Engineer: What is the target?

Analyst: A cupin domain-containing protein from a Chloroflexota bacterium, possibly just one domain of it.

Engineer: And the site? Our starting point is a 63-residue minibinder.

Target: MAFAPTVDGMERVIDNPISGERIVIRESGAQTCGELLAFDLFLPPGGHVPAGHVHPVQEERFTVVTGRMSFRLGRRTIVAQAGDTVVVPPGTAHWFGNPGTEVSHARVEVRPALRTEELFEMTEAMAGAGRFLGTRLPRLTDLALLLLEFQREVGVPDVPAFLVRLVLAPLAWLARRRRRPVPA

Starting binder: MSKRKPAVRVTRKTPNGPKTYDIYPDDPEIDDYDDLEVTEDPIPIPYSYLIYLLDPDAGESFV

In silico complex, binder last:
């Protein structure tokens, strides 16, 4: 079977219904031998990542195609517009959002790819597993498991990795115990 | 002896060719970026992660 177009049901789409982010995979790490992950990112007006984070070993390049994106970099916020390219080097804490009134669209490139697609898929699964009235504990313990599993892809800004592991290990342990085994 | 974190590089296409801006997150001095809107945030990034952990409505996104 020849390569199919990426226009409809063949696209790898990852949605976050909480932040409103939509990620459409354009070039997977498998296709690029681990050297690149490329995707489109769409943010609704006012959408943003919930927390600042760092990619310890990956460079992240944003090219704004439509609308605007704000980036928090340390104590500064910059506003990128259509045509701008923003390159975040490895180890640099950042947060981003859509300060505009239209949907923002950016093409994002992550080098090297590592397991970033798996990370995105796990975040979607965590969001889809949903919310329980009155408690966020299942989400918090799954988040701890995620952060410990993907330490090369994502880190907590300005906190040594061993401290993150020490703090999160109990929550990750709880997450593993509350997961229901699925036979076969 | 300052350890300077690497710059975030912004490149903007203009009619006169591309312009490049180097943003140093920890540099307190604000350069005059003629075409680039730059402001200071009242809440540094590390504390925003703590707020995320405590916010029951926060999603997970690590782009």
């Amino acid at each position: 079977m020849a390569f199919a177009p990426t226009v409809d049901g063949m696209e790898r789409v990852i949605d976050n219904p909480i932040s409103g982010e939509r990620i459409v995979i354009r070039e997977s790490g498998a296709q690029t031998c681990g050297e690149l992950l490329a995707f489109d990112l769409f943010l609704p007006p006012g959408g943003h990542v919930p927390a600042g984070h760092v990619h310890p070993v990956q460079e992240e390049r944003f090219t704004v195609v439509t609308g605007r994106m704000s980036f928090r970099l340390g104590r500064r916020t910059i506003v990128a517009q259509a045509g701008d390219t923003v390159v975040v080097p490895p180890g640099t804490a950042h947060w981003f959002g859509n300060p505009g009134t239209e949907v923002s669209h950016a093409r994002v490139e992550v080098r090297p790819a590592l397991r970033t697609e798996e990370l995105f898929e796990m975040t979607e699964a965590m969001a889809g597993a949903g919310r329980f009235l009155g408690t966020r504990l299942p989400r918090l313990t799954d988040l701890a498991l995620l952060l410990l599993e993907f330490q090369r892809e994502v880190g907590v800004p300005d906190v040594p990795a061993f401290l993150v592991r020490l703090v999160l290990a109990p929550l990750a342990w709880l997450a593993r115990r509350r997961r229901r085994p699925v036979p076969a | 002896m300052s350890k300077r974190k690497p710059a975030v590089r912004v490149t903007r296409k203009t009619p006169n060719g591309p312009k490049t801006y180097d943003i140093y997150p920890d540099d307190p001095e604000i350069d005059d970026y003629d075409d680039l809107e730059v402001t200071e945030d009242p809440i540094p990034i590390p504390y925003s992660y703590l707020i995320y952990l405590l916010d029951p409505d926060a999603g997970e996104s690590f782009v």

Analyst: The binder pairs backbone to backbone with target strands around T77 and T85. Its helix lies against target loops near A51 and P157, and its tail reaches target F96 and F120. All structures and binding effects here are computed from modelled interfaces, not measured.

Engineer: Do A7P, D41S, Y49F and E60I give better affinity than the starting design?

Analyst: Yes, better predicted affinity, so this becomes the incumbent. In the binder's tail, I60 keeps its backbone hydrogen bond to target N16 and adds packing on target T123, M126 and L143, a surface suited to a hydrophobic side chain. Loop residue S41 trades a salt bridge with target R72 for more hydrogen bonds to the target backbone. P7 and F49 keep their old contacts. No single edit can take the credit.

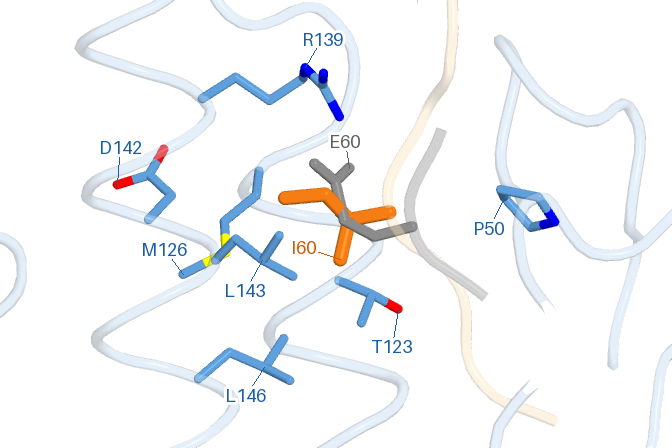
E60I near target T123, M126 and L143, with the old side chain gray, the new one orange and target residues blue. Each close-up shows one of several predicted models, with close polar atoms joined by dashes; the text follows the consensus of the predictions, so the two can differ.

Engineer: What's the binding verdict on L53I and P56T?

Analyst: Indifferent: no real predicted change, so the incumbent stays. The binder's helix loses a backbone hydrogen bond from position 53 to target R139, while T56 rests on target R136 as proline does.

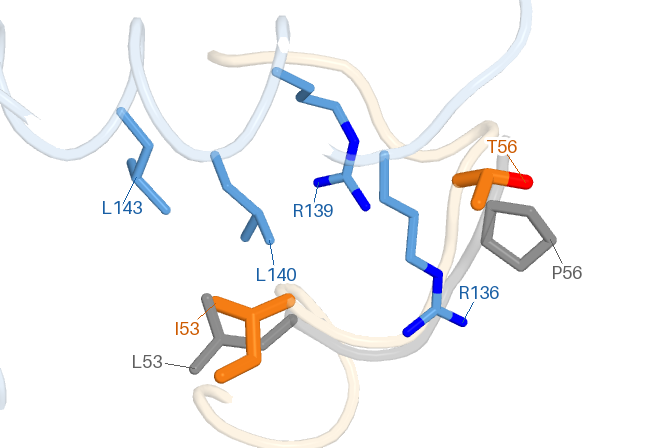
L53I and P56T with target R136, R139, L140 and L143.

Engineer: Is binding enhanced by K13P, I45P, P46F and Y52W?

Analyst: Yes, predicted binding is enhanced, and all four carry forward. Binder P13 settles against target G83. P45 retains packing on target A93, H94 and P157, and proline often suits the start of a helix. F46 exchanges target D158 for P157 and V159, plausible nonpolar partners for its ring. W52 keeps tyrosine's contacts.

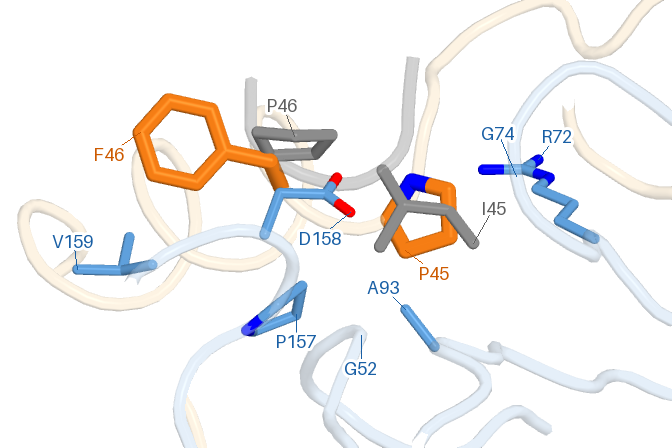
I45P and P46F with target G74, A93, P157 and V159.

Engineer: After E37Q, P45A, F46L and S61D, does the binder attach better?

Analyst: No, it is predicted to attach less well. A45 retains only target P157, and L46 merely grazes the target loop there. D61 loses serine's hydrogen bond to target E21, perhaps through repulsion between acids. Q37 keeps its backbone pairing but stops packing on target V79.

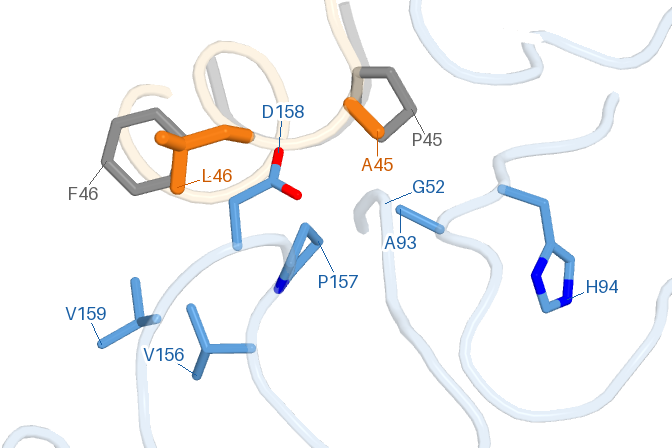
P45A and F46L with target A93, H94, P157 and V159.

Engineer: Should K5Y and D22T go into the affinity-maturation round?

Analyst: Yes; they seem to boost predicted binding and join the incumbent. Near the binder's N-terminus, lysine hardly reaches the target, whereas Y5 lays its ring against target G74, T92 and A93 and hydrogen-bonds to target D158. Position 22 has no stable contact either way, so Y5 is the likelier contributor, though it isn't tested alone.

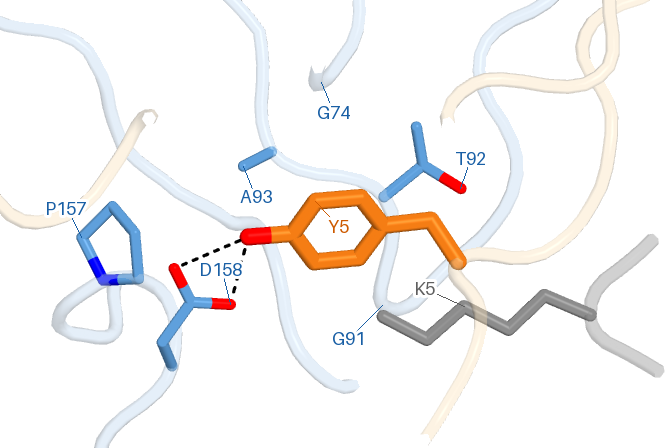
K5Y with target G74, T92, A93 and D158, the old binder overlaid on the new pose.

Engineer: Do E29T and V38I give better affinity than the incumbent has?

Analyst: No, about equal predicted affinity, so neither is kept. T29 loses a backbone hydrogen bond to target R76. On the binder's third strand, I38 meets target I78 just as valine does, so the extra carbon finds no new partner.

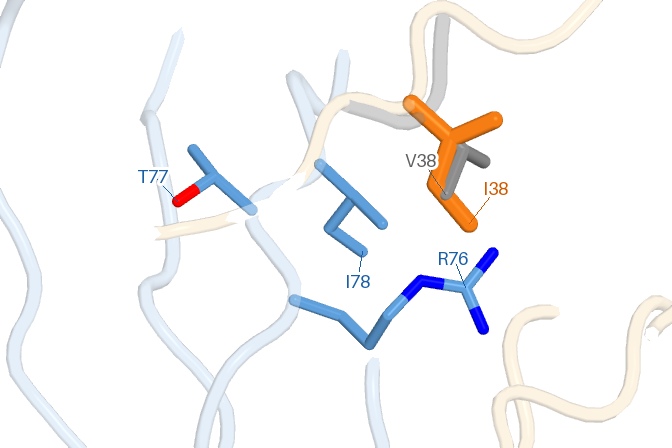
V38I with target R76, T77 and I78.

Engineer: What's the verdict on E40D and P44D?

Analyst: Indifferent in the predictions; the incumbent stands. Both positions go from glancing contact to salt bridges, D40 with target R76 and D44 with target R75. However, D44 also approaches the like-charged target D158, which may offset any benefit.

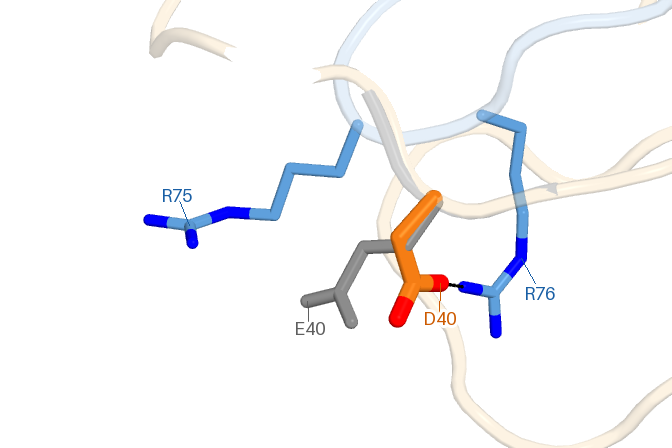
E40D with target R75 and R76.

Engineer: Is binding enhanced by T11D and F49A?

Analyst: No, predicted binding is diminished. D11 preserves the strand pairing with target T85. In the binder's helix, A49 still touches target P157 but loses V156, as does binder F46. Removing the ring probably leaves that hydrophobic patch less covered.

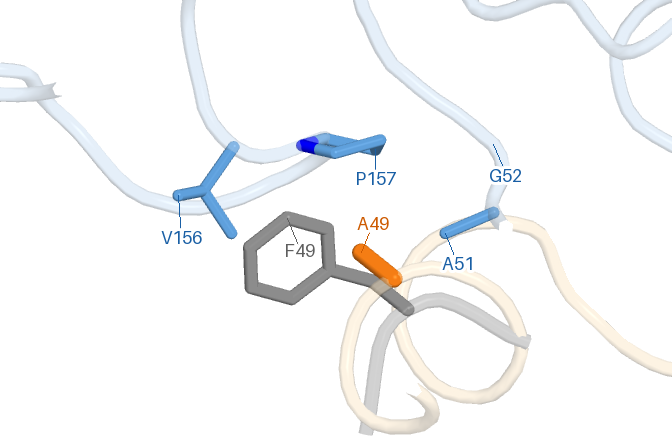
F49A with target A51, V156 and P157.

Engineer: With E37L, P45L, F62I and V63R, does it attach better?

Analyst: No, less well in the model. Binder F62 normally packs on target H53, L143, L146 and V154, and V63 on target F39, F96 and F120. Neither replacement holds a lasting contact, and arginine is a poor chemical match for those phenylalanines. L37 keeps its contacts, while L45 trades target G74 for R72 and H94.

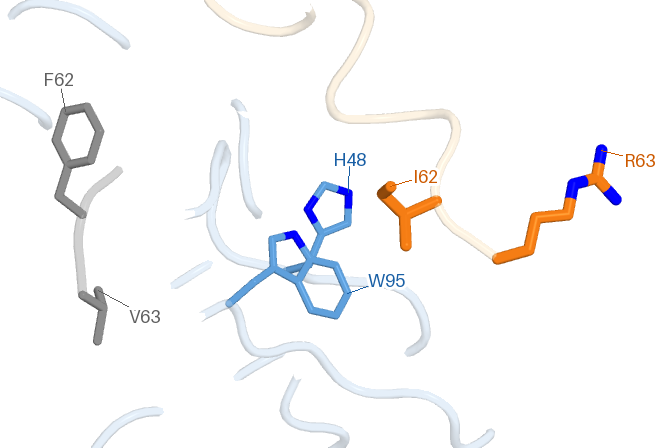
V63R and F62I with target H48 and W95, the old binder overlaid on the new pose.

Engineer: Should V10L, F46M, F49L and S61L go into maturation?

Analyst: No; they seem to undermine predicted binding. L10 touches more of the target, but M46 retains only target V159, and L49 moves from target V156 and P157 to A51. L61 packs on target E21 and I23 but cannot supply serine's side-chain hydrogen bond. Losing both rings may matter, though four edits blur the cause.

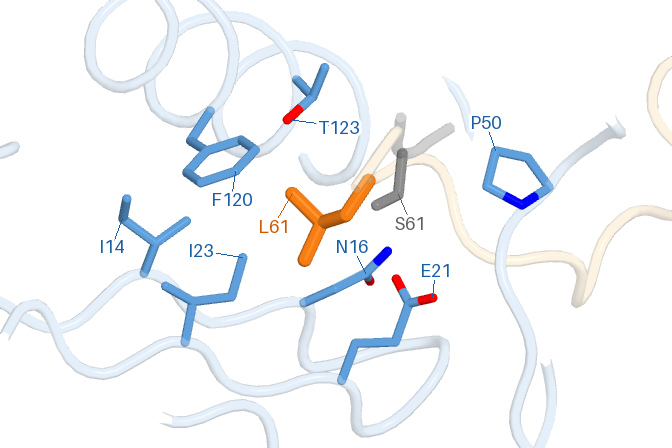
S61L with target E21, I23 and P50.

Engineer: Do E29Q, E40Q, F49M and L54F improve affinity?

Analyst: No, predicted affinity is poorer. M49 preserves the packing on target V156 and P157, so its contacts don't explain the drop. Q29 and F54 lose backbone hydrogen bonds to target R76 and R136 respectively, and Q40 stays peripheral.

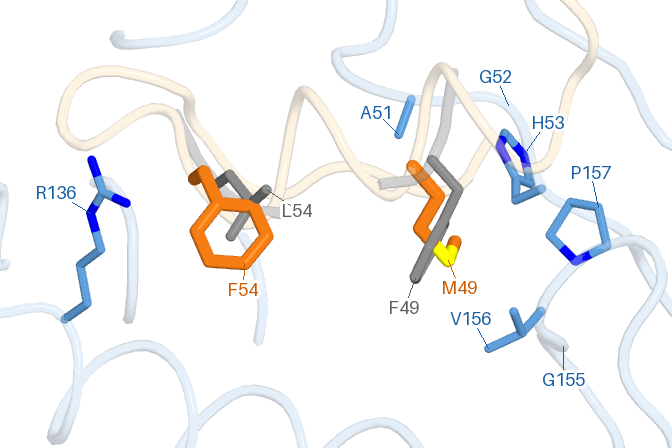
F49M and L54F with target R136, V156 and P157.

Engineer: What's the verdict on P13H, S41N, D57I and V63Q?

Analyst: Unfavorable: weaker predicted binding. N41 loses serine's hydrogen bonds to target R76 and T77, and H13 loosens from target G83. I57 remains marginal. Q63 adds hydrogen bonds but loses target F39, and placing an amide among aromatic rings may cost more than those bonds repay.

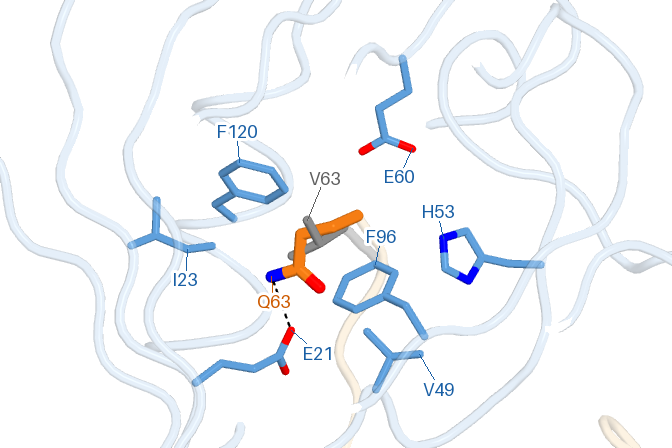
V63Q with target E21, H53, F96 and F120.

Engineer: Is binding enhanced by R12K, P25Y, E37Y and F49M?

Analyst: No, it is computed to diminish. K12 keeps the salt bridge to target D84 but loses target Q81. Y25 gains packing on target L73, G74 and T92 while giving up backbone pairing with target R75. Y37 changes little, and M49 here leaves target V156 and P157 for A51.

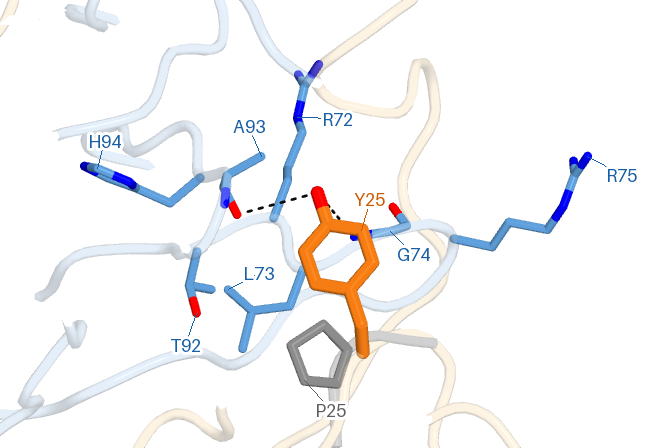
P25Y with target L73, G74, R75 and T92.

Engineer: After P6E, R9H, Y24H and P45K, does it attach better?

Analyst: No, the prediction is that it attaches less well. K45 reaches target R72, H94 and W95 but leaves G74 and P157, perhaps unsettling the binder's helix, since F46 also loses target V156. E6 and H9 keep their backbone bonds but shed packing on target T92 and V87 respectively. H24 stays peripheral.

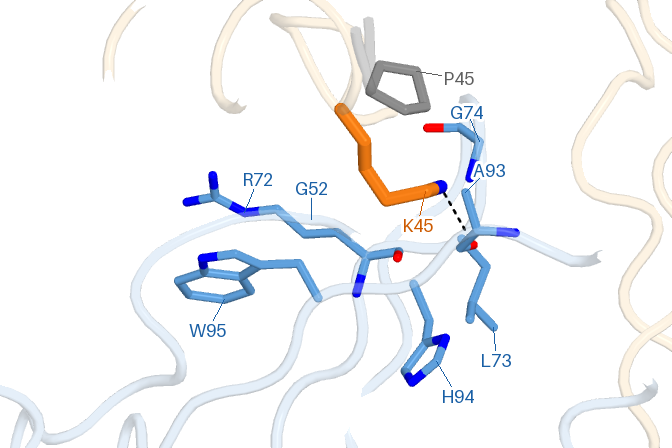
P45K with target R72, A93, H94 and W95.

Engineer: Should V8A, R9G, L54I and F62L go into maturation?

Analyst: No; predicted binding suffers. L62 keeps only target V154 of phenylalanine's partners, suggesting that this hollow suits a larger, flat side chain. A8 still meets target L73, but G9 loses packing on target V87 and may make the binder's strand more flexible. I54 loses its backbone bond to target R136.

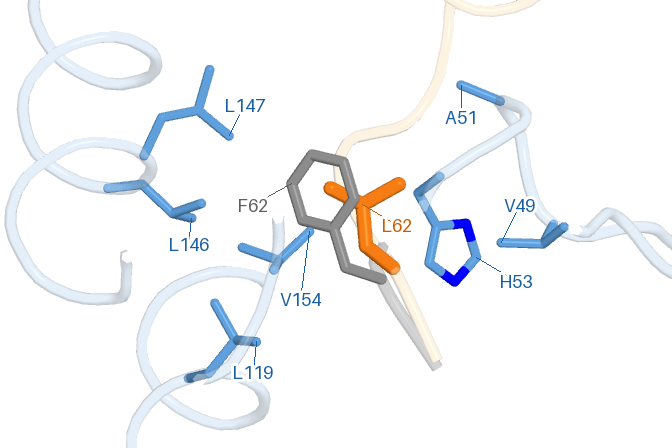
F62L with target H53, L146 and V154.

Engineer: Do Y24I and G59K give better affinity?

Analyst: No, poorer modelled affinity. Position 24 only brushes target R76 either way. K59 gains contact with target I18, but binder D55 and I60 lose backbone hydrogen bonds to target R139 and N16. Glycine may permit a bend that this tail needs.

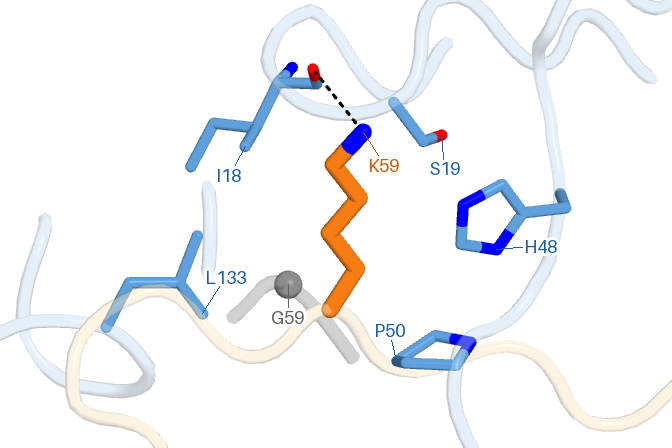
G59K with target I18, S19 and P50.

Engineer: What's the verdict on P6A and E40L?

Analyst: Indifferent: predicted binding holds, and the incumbent stays. A6 stops packing on target T92 but keeps its backbone bond there and its contact with target P89. L40 adds packing on target R76. Both positions appear fairly tolerant.

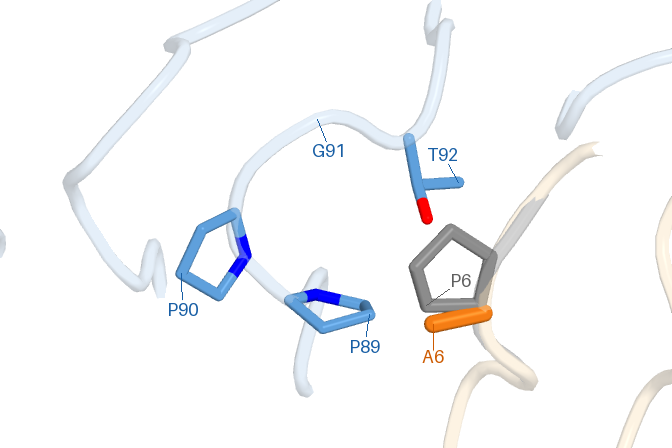
P6A with target P89 and T92.

Engineer: Is binding enhanced by I23R, S41R, P45L and L53V?

Analyst: No, predicted binding is greatly diminished. R23 puts positive charge beside target R76, and R41 loses all of serine's hydrogen bonds, barely reaching target R75. Repulsion from this basic stretch is a plausible cause. L45 again shifts toward target R72, and V53 stops packing on target L140.

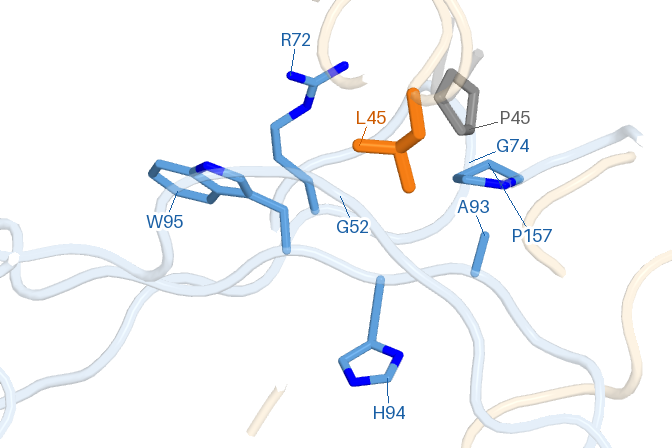
P45L with target R72, G74, A93 and H94.

Engineer: Which design is best overall?

Analyst: The incumbent carrying K5Y, A7P, K13P, D22T, D41S, I45P, P46F, Y49F, Y52W and E60I. Its predicted binding is far better than the starting design's, with a confidently modelled interface.

Final binder: MSKRYPPVRVTRPTPNGPKTYTIYPDDPEIDDYDDLEVTESPIPPFYSFLIWLLDPDAGISFV

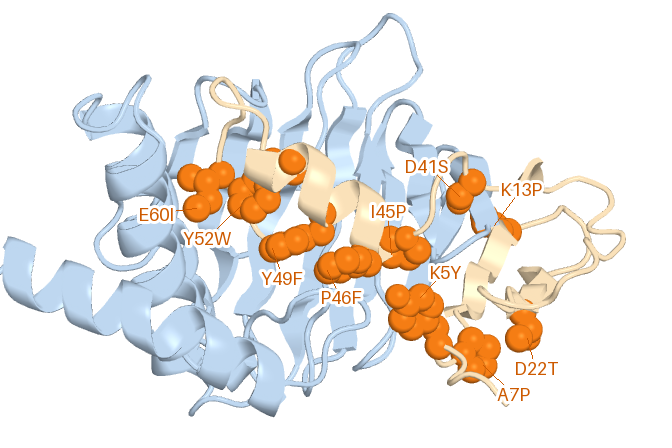
The final complex, target pale blue and binder pale orange, with side chains that differ from the start as orange spheres.

Engineer: What does this target want from a binder?

Analyst: The predictions favor backbone pairing from binder positions 9, 11, 37 and 39, with a small hydrogen-bonding serine at 41 and tyrosine at 5. In the helix, they favor proline at 45, phenylalanines at 46 and 49 against the target's V156 to V159 loop, and tryptophan at 52 by target P50. In the tail, they favor glycine at 59, hydrophobic I60, S61 facing target E21, aromatic F62 and small, nonpolar V63.

They disfavor designs that put arginines by target R75 and R76, replace the rings at 46, 49 or 62, or make position 63 polar. Added salt bridges around binder positions 40 and 44 bring no predicted gain. Because every design combines edits, these preferences for individual positions remain inferences.